# Mutating a minibinder against an ASCH domain-containing protein

The target is an ASCH domain-containing protein from Lacticaseibacillus.

Target sequence: MTPTEFFNDAIEAGAVPAGCKLNSAYALGAPAQSDTLARLVATGEKTATSSRFSGYLEDHDPLPAEGAYDIVVDRHGTPVALTLTTHVEIVPFLAVSAEHAAREGEMPKTLSAWRTVHEAFFAAEAAEAGGHFDPASENVVLETFKVVYPL

Starting binder, 66 residues: GVVELSDGRRVYVRRERERVPTKNGKEIFYNYGASYIVELDEDEDEDDVPESKPLLLPKRNRVPLN

This is the structural model for those sequences.
């Protein structure tokens, strides 16, 4: 089943209004972790994600938007869940709340663990782009979402 | 690679580049999905890192819609 076919099934099931567009489909994490992360989304354990703001500028990508429909797939490209983005905010890295860290659903769910993981990854991403991630000055994009299909 | 955090801790971050076939004959390109974060002791370097138990990071890897 392709992401487009899964989205059409969601429309037929009444989970998504007809005429809405599918924004994207994606796998989460590295291949070894992708199925675990997809399950966290599908069960409602993971309802948020974060990304480096500068990455959108570097990749020339539009910022995420409230109202967007996206599909999470497993490591083999099989659709697992359709999500609706319910909130987007851009905040300084050090202003990310413990509540957001918990919504990301990654274990451990503490703000301290969230900061360690995200500082490390964002520093690595910035270095690959020829830059530097300063946690004291850099902004991050926070997204909250919910599973709308399967019902 | 080894990253130094703002608090002075040294952390190994494994950056993934891999193409994984999908069930419909296409591929997912995992590009710089960092799936493994392991804190290093003072006397360790990236050659000392075990293959085990990373913290999860949900980097998005785009997938063809059709």

All structures and binding effects here are computed predictions; none are measured.

## Round 1: N61Q + L65K

What verdict would you give the binder mutations N61Q + L65K?

Result: Very unfavourable; predicted binding falls far below that of the starting binder, which remains the working design. Strand residue N61 hydrogen-bonds to the backbone of target A27 and G29. Loop residue L65 makes backbone bonds with target T4 and packs against L22, S24 and A25. The variant cannot be placed reliably on the target, so its contacts offer no explanation.

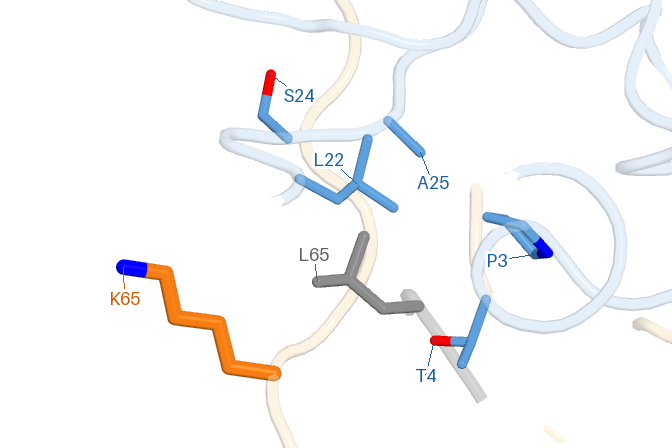
L65K near target T4, L22 and A25, overlaid on the earlier pose, with the old side chain gray, the new one orange and target residues blue. Each close-up shows one of several predicted models, with close polar atoms joined by dashes; the description keeps to bonds found in a majority of the models.

## Round 2: G33M + N66D

State whether G33M + N66D is favourable or unfavourable for binding.

Result: Favourable in the prediction, and both mutations enter the working design. G33, in the binder's third strand, only grazes target A30, whereas methionine reaches F121, A124, E125 and E128 on a target helix. D66 keeps the hydrogen bond to target T4. Covering the helix with a flexible nonpolar side chain probably helps, though neither mutation is tested alone.

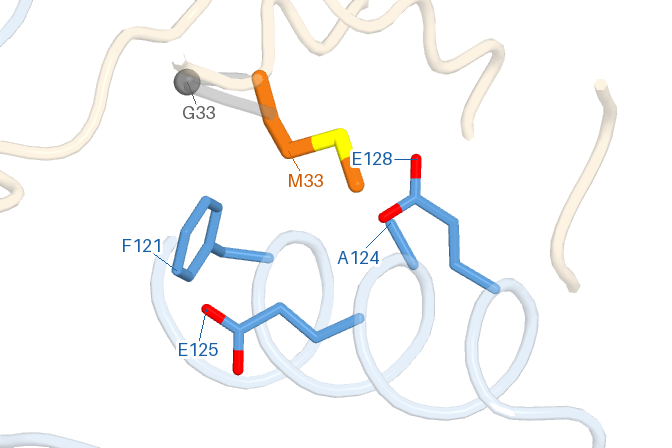
G33M with target F121, A124, E125 and E128, the old binder overlaid on the new pose.

## Round 3: N61Q

Is binding impaired by N61Q?

Result: Not at all; predicted binding is enhanced, and Q61 is kept. Glutamine retains the backbone pairing with target A27 and the bond to the G29 backbone, trading a further bond to A27 for packing against it. The extra methylene may fit this strand edge better. A mutation from an unfavourable pair can thus help in another setting.

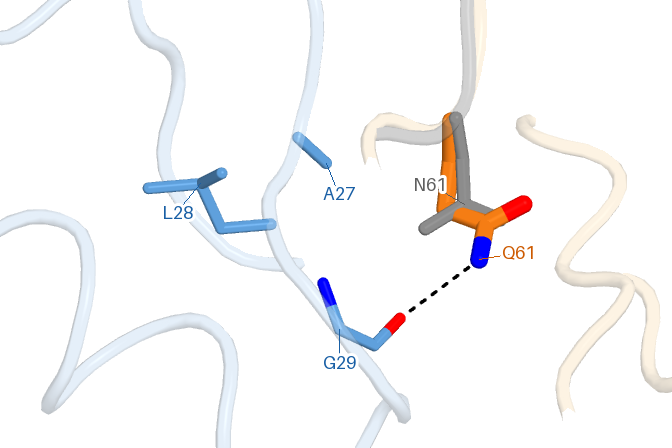
N61Q beside target A27, L28 and G29.

## Round 4: L5Y + T22Y + K23Q

Claim: the L5Y + T22Y + K23Q variant and the working design bind about equally. True or false?

Result: False; the variant is predicted to bind far worse. In the binder's first strand, Y5 keeps leucine's contact with target A120 but exchanges E119 for T116. Y22 shifts from target H76 to G77, and Q23 gives up backbone pairing with H76 to touch M1. Loosening the hold on this target loop may be costly.

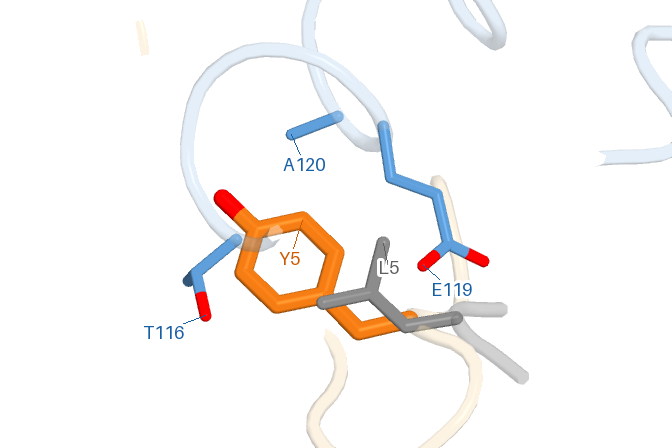
L5Y with target T116, E119 and A120.

## Round 5: R15H + P21Y + K23T

Tell me whether R15H + P21Y + K23T affects binding.

Result: It seems to: predicted binding weakens sharply. All three sit in or just after the binder's second strand. Histidine, shorter and mostly uncharged, touches target E128 without arginine's salt bridge. Positions 21 and 23 both lose their backbone bonds to target H76. Any of these losses could contribute.

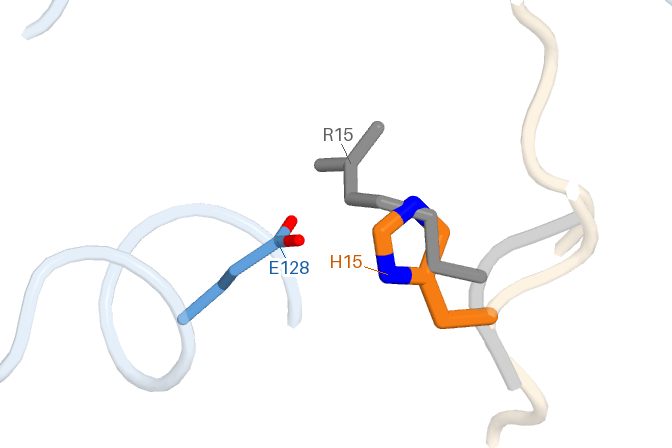
R15H beside target E128.

## Round 6: P21L + I28P + M33I

What verdict would you give P21L + I28P + M33I?

Result: Strongly unfavourable; computed binding drops steeply. None of the new residues holds a lasting contact. Gone are P21's bond to target H76, I28's light touch on that loop and M33's packing on the helix. Proline lacks a backbone NH and may disturb the binder's third strand, while branched isoleucine may lack methionine's reach.

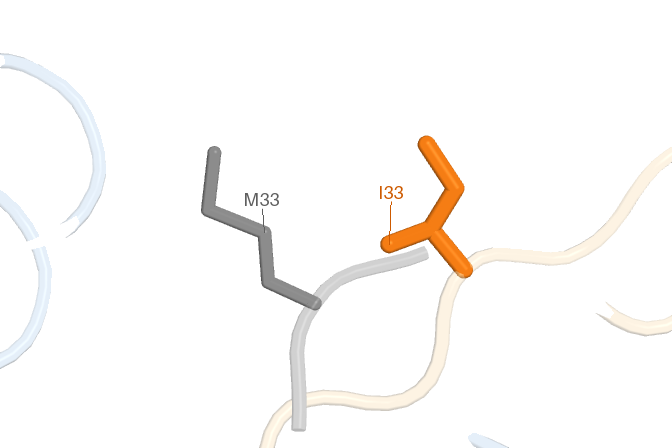
M33I, with the old binder overlaid on the new pose and no target residue close enough to draw.

## Round 7: Y32L + R62E + L65M

State whether Y32L + R62E + L65M is favourable or unfavourable.

Result: Unfavourable, as modelled. Strand residue 32 shifts its packing from target A30 and P31 to G29 and A30. Position 62 remains peripheral despite its reversed charge, and M65 keeps the bonds to target T4 but leaves A25. Binder Q61 also loses its bond to target G29. No single change stands out as the cause.

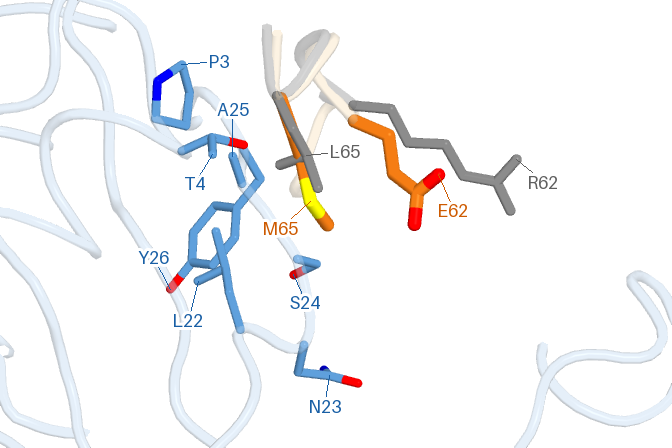
L65M and R62E near target T4, L22, S24, A25 and Y26.

## Round 8: Y30R + D66S

Is binding impaired by Y30R + D66S?

Result: Yes, predicted binding is severely impaired. From the third strand, Y30 spreads over target A27, G29, A30, P31 and S34, hydrogen-bonding to S34 and the R75 backbone. Arginine bonds to target S34 and G29 but packs only on P31. Terminal S66 loses the bond to target T4. The patch of small residues probably suits a flat ring better than a charged chain.

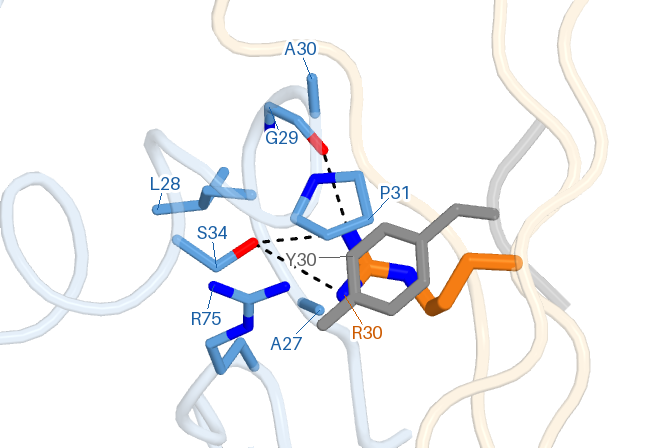
Y30R among target A27, G29, A30, P31, S34 and R75.

## Round 9: L57V

Claim: the L57V variant and the working design bind about equally. True or false?

Result: True, about equally in the prediction, and L57 stays. Valine at this loop position keeps the packing on target H118 and F121 and adds V117. Leucine's full length appears unnecessary here.

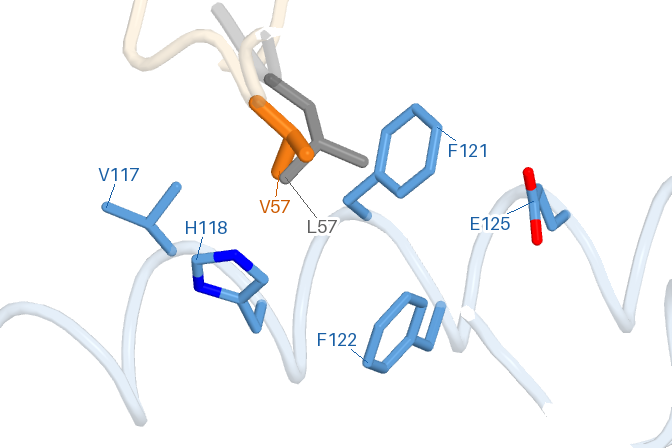
L57V with target V117, H118 and F121.

## Round 10: R60W

Tell me whether R60W affects binding.

Result: It seems to: modelled binding weakens greatly. R60, in the binder's fourth strand, packs on target Y26 and forms a salt bridge with E143. Tryptophan keeps the packing but cannot supply the charge, and several other binder contacts slip. The lost salt bridge is a likely cause, and the ring's bulk may add to it.

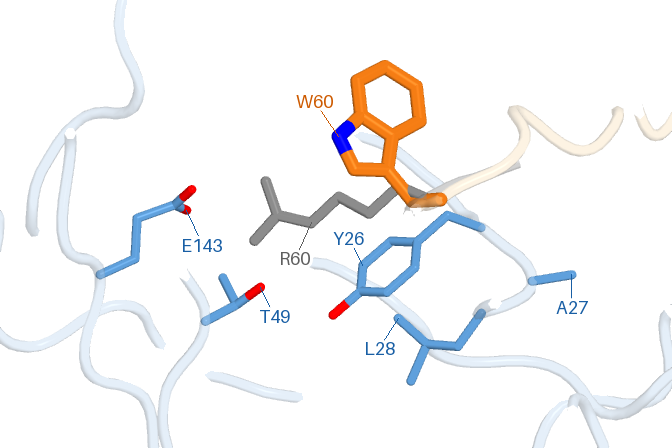
R60W with target Y26 and E143.

## Round 11: S6E + P58K + L65V

What verdict would you give S6E + P58K + L65V?

Result: Unfavourable; predicted binding goes down. In the binder's first loop, S6's side chain hydrogen-bonds to target E119; glutamate instead brings a negative charge near E119 and D134. K58 leaves target L37 but gains bonds to S50 and H118 and a salt bridge with E104. V65 trades target S24 and A25 for P3. Charge repulsion may help cancel the new polar contacts.

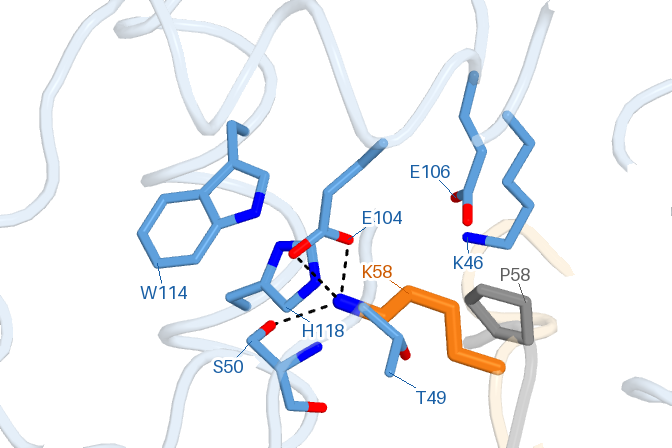
P58K with target S50, E104, E106 and H118.

## Round 12: E18Y + P21D + L65F

State whether E18Y + P21D + L65F is favourable or unfavourable.

Result: Very unfavourable in the prediction. Y18 packs on target P31 as glutamate does, but D21 loses the backbone bond to H76. F65 packs on target P3 and L22 through S24 while losing the backbone bonds to T4. The rigid ring may pull the binder's tail out of register, although the blame could be shared.

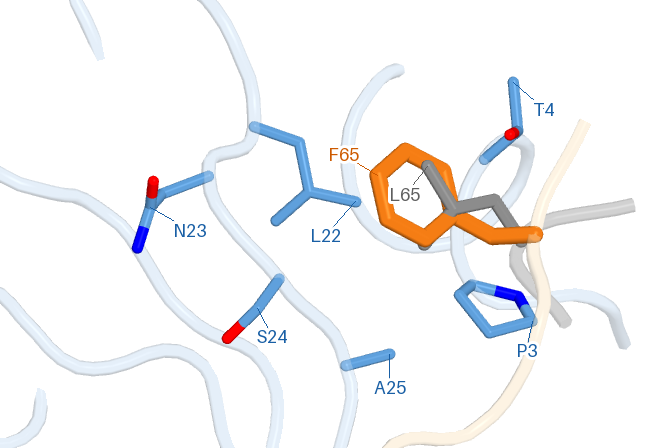
L65F near target P3, T4, L22, N23 and S24.

## Round 13: L57H + R60K

Is binding impaired by L57H + R60K?

Result: No, predicted binding is preserved, and the working design is unchanged. H57 keeps target F121 but leaves H118. K60 reproduces both the packing on target Y26 and the salt bridge with E143. Set beside R60W, this suggests that position 60 needs a long, positively charged side chain.

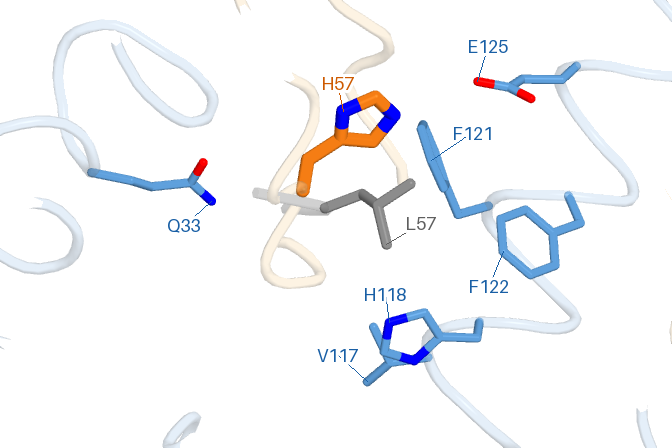
L57H near target H118, F121 and E125.

## Round 14: P21L + L65I

Claim: the P21L + L65I variant and the working design bind about equally. True or false?

Result: False; the variant is expected to bind worse. L21 loses the backbone bond to target H76, while I65 keeps the T4 bonds and trades S24 and A25 for P3. Every replacement of P21 loses that bond, so proline may hold the backbone in a useful shape. It is never mutated alone, however.

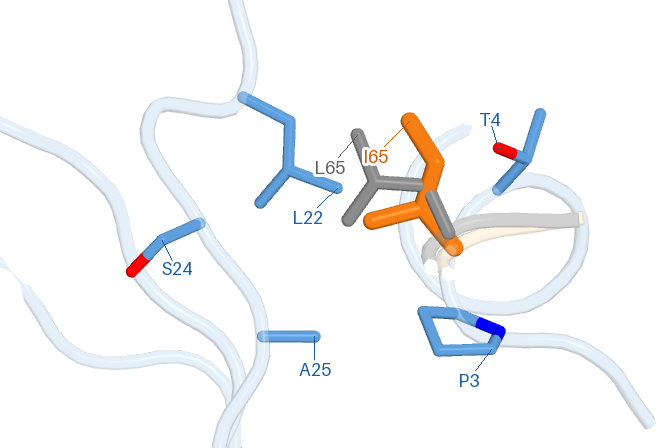
L65I near target P3, T4, L22, S24 and A25.

## Round 15: L5Y + S35T

Tell me whether L5Y + S35T affects binding.

Result: It seems to: predicted binding weakens. Y5 keeps target A120 but leaves E119, and strand residue 35 goes from packing on F121 to brushing it. Binder S6 also loses its backbone bond to target E119, and binder R9 its bond to T116. That R9 bond disappears in both L5Y variants, hinting that tyrosine crowds this end of the helix.

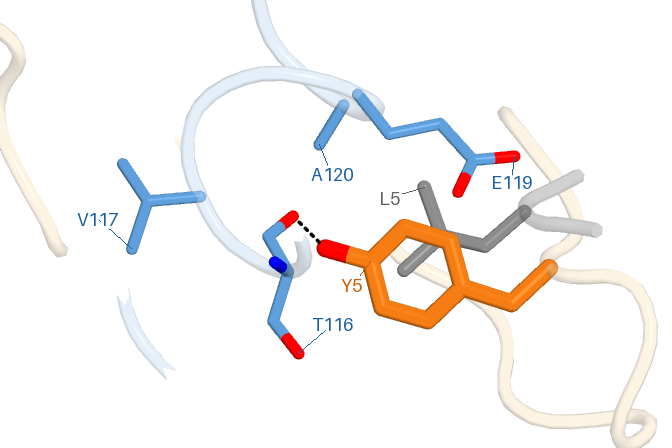
L5Y with target T116, V117, E119 and A120.

## Round 16: P64S

What verdict would you give P64S?

Result: Neutral; computed binding is flat, and P64 stays. Both residues only skim target P3 from the binder's tail, so there seems little to gain or lose.

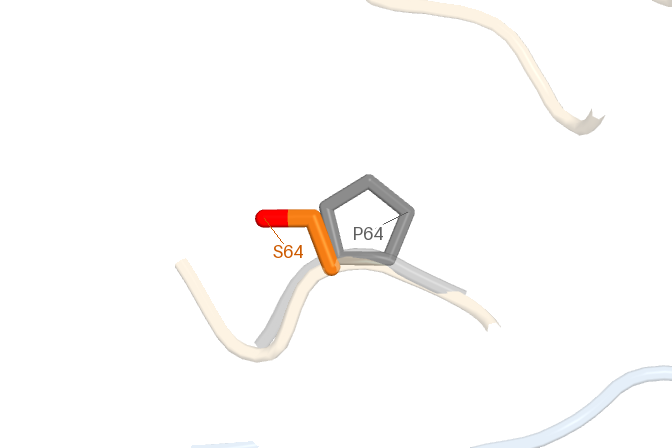
P64S, with no target residue close enough to draw.

## Round 17: S35V + L57H + L65K

State whether S35V + L57H + L65K is favourable or unfavourable.

Result: Favourable, as modelled, and all three join the working design. V35 offers target F121 a nonpolar partner in place of serine. H57 keeps F121 and exchanges target H118 for a hydrogen bond to E125. K65 gives up packing on target S24 and A25, retains L22 and the T4 bonds, and adds hydrogen bonds to the L22 and N23 backbone. Lysine's long stem and polar tip plausibly suit this site, but the credit cannot be divided, and L65K also belongs to the unfavourable pair in round 1.

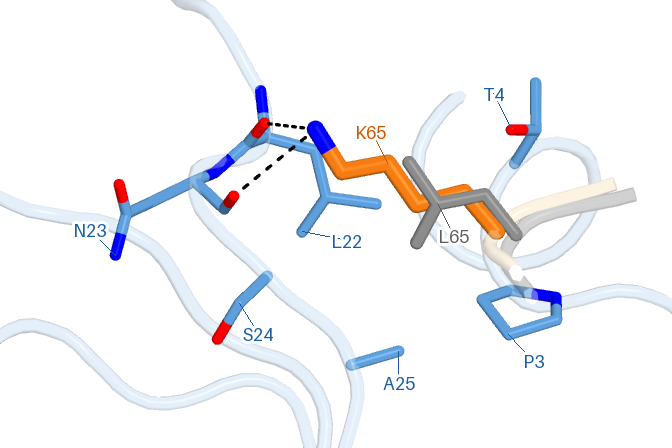
L65K with target T4, L22 and N23.

## Round 18: P54W + L56P

Is binding impaired by P54W + L56P?

Result: Not at all; predicted binding improves, and both are carried forward. Loop position 54 has no persistent target contact before or after. P56, like leucine, packs on target A30 and Q33 and makes a backbone bond to Q33. The mutated residues' contacts do not explain the gain. A reshaped loop might, since binder V35, I37 and P58 add packing on target A120, T116 and L37, respectively.

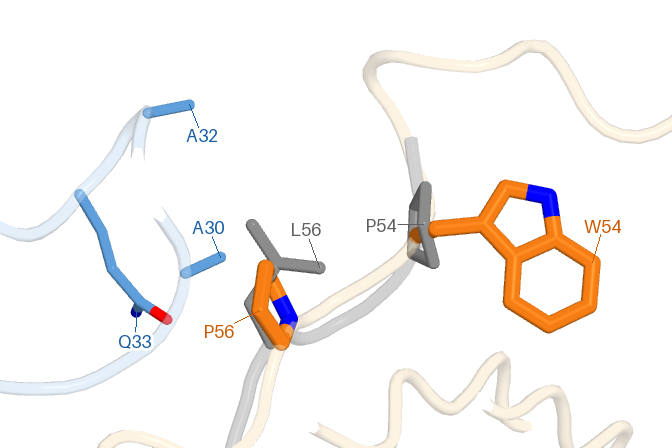
L56P and P54W near target A30, A32 and Q33.

## Round 19: L55P + P56Y

Claim: the L55P + P56Y variant and the working design bind about equally. True or false?

Result: False; the variant is predicted to bind much worse. L55 packs on target V117 and F121, whereas proline makes only glancing contacts. Y56 still packs on target A30 and Q33 but loses the backbone bond, and binder P58 leaves target F121. Moving the proline probably bends the loop away from this hydrophobic patch.

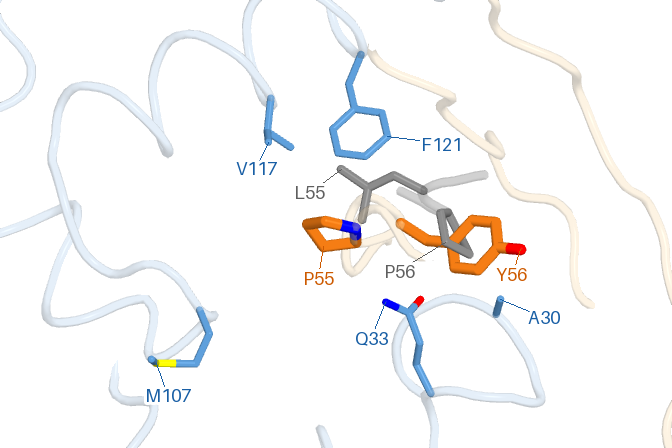
P56Y and L55P near target A30, Q33, V117 and F121.

## What this target wants from a binder

The best design comes from round 18 and carries G33M + S35V + P54W + L56P + L57H + N61Q + L65K + N66D. It is predicted to bind far better than the starting binder, with a confidently modelled interface.

Final sequence: GVVELSDGRRVYVRRERERVPTKNGKEIFYNYMAVYIVELDEDEDEDDVPESKWLPHPKRQRVPKD

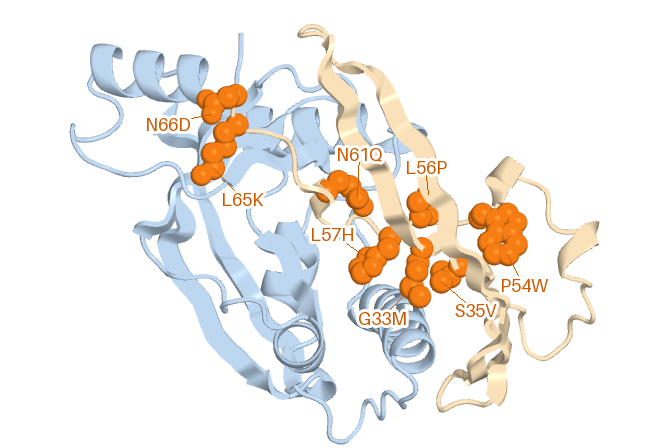
The final complex, with the target pale blue, the binder pale orange and side chains that differ from the start as orange spheres.

Along the target helix from T116 to E128, the predictions favour nonpolar cover from binder L5, M33, V35, I37, L55 and P58, with binder S6 and R15 providing polar partners for target E119 and E128. Position 57 accepts leucine, valine or histidine against target F121.

Along the target's strand edge and nearby T4, they favour backbone pairing through binder positions 59, 61, 63 and 65. The clearest side-chain preferences are glutamine at 61 and a positive charge at 60, facing target E143. Lysine at 65 can add hydrogen bonds in the right background.

Around target A30, P31 and Q33, they favour binder tyrosines at 30 and 32 and proline at 56. Binder P21 through K23 should keep their hold on target H76.

The predictions argue most directly against tryptophan at binder position 60. More tentatively, since these mutations come in groups, they discourage aromatic residues at 5 and 65, an acid at 6, arginine at 30, proline at 28 or 55, and replacing P21.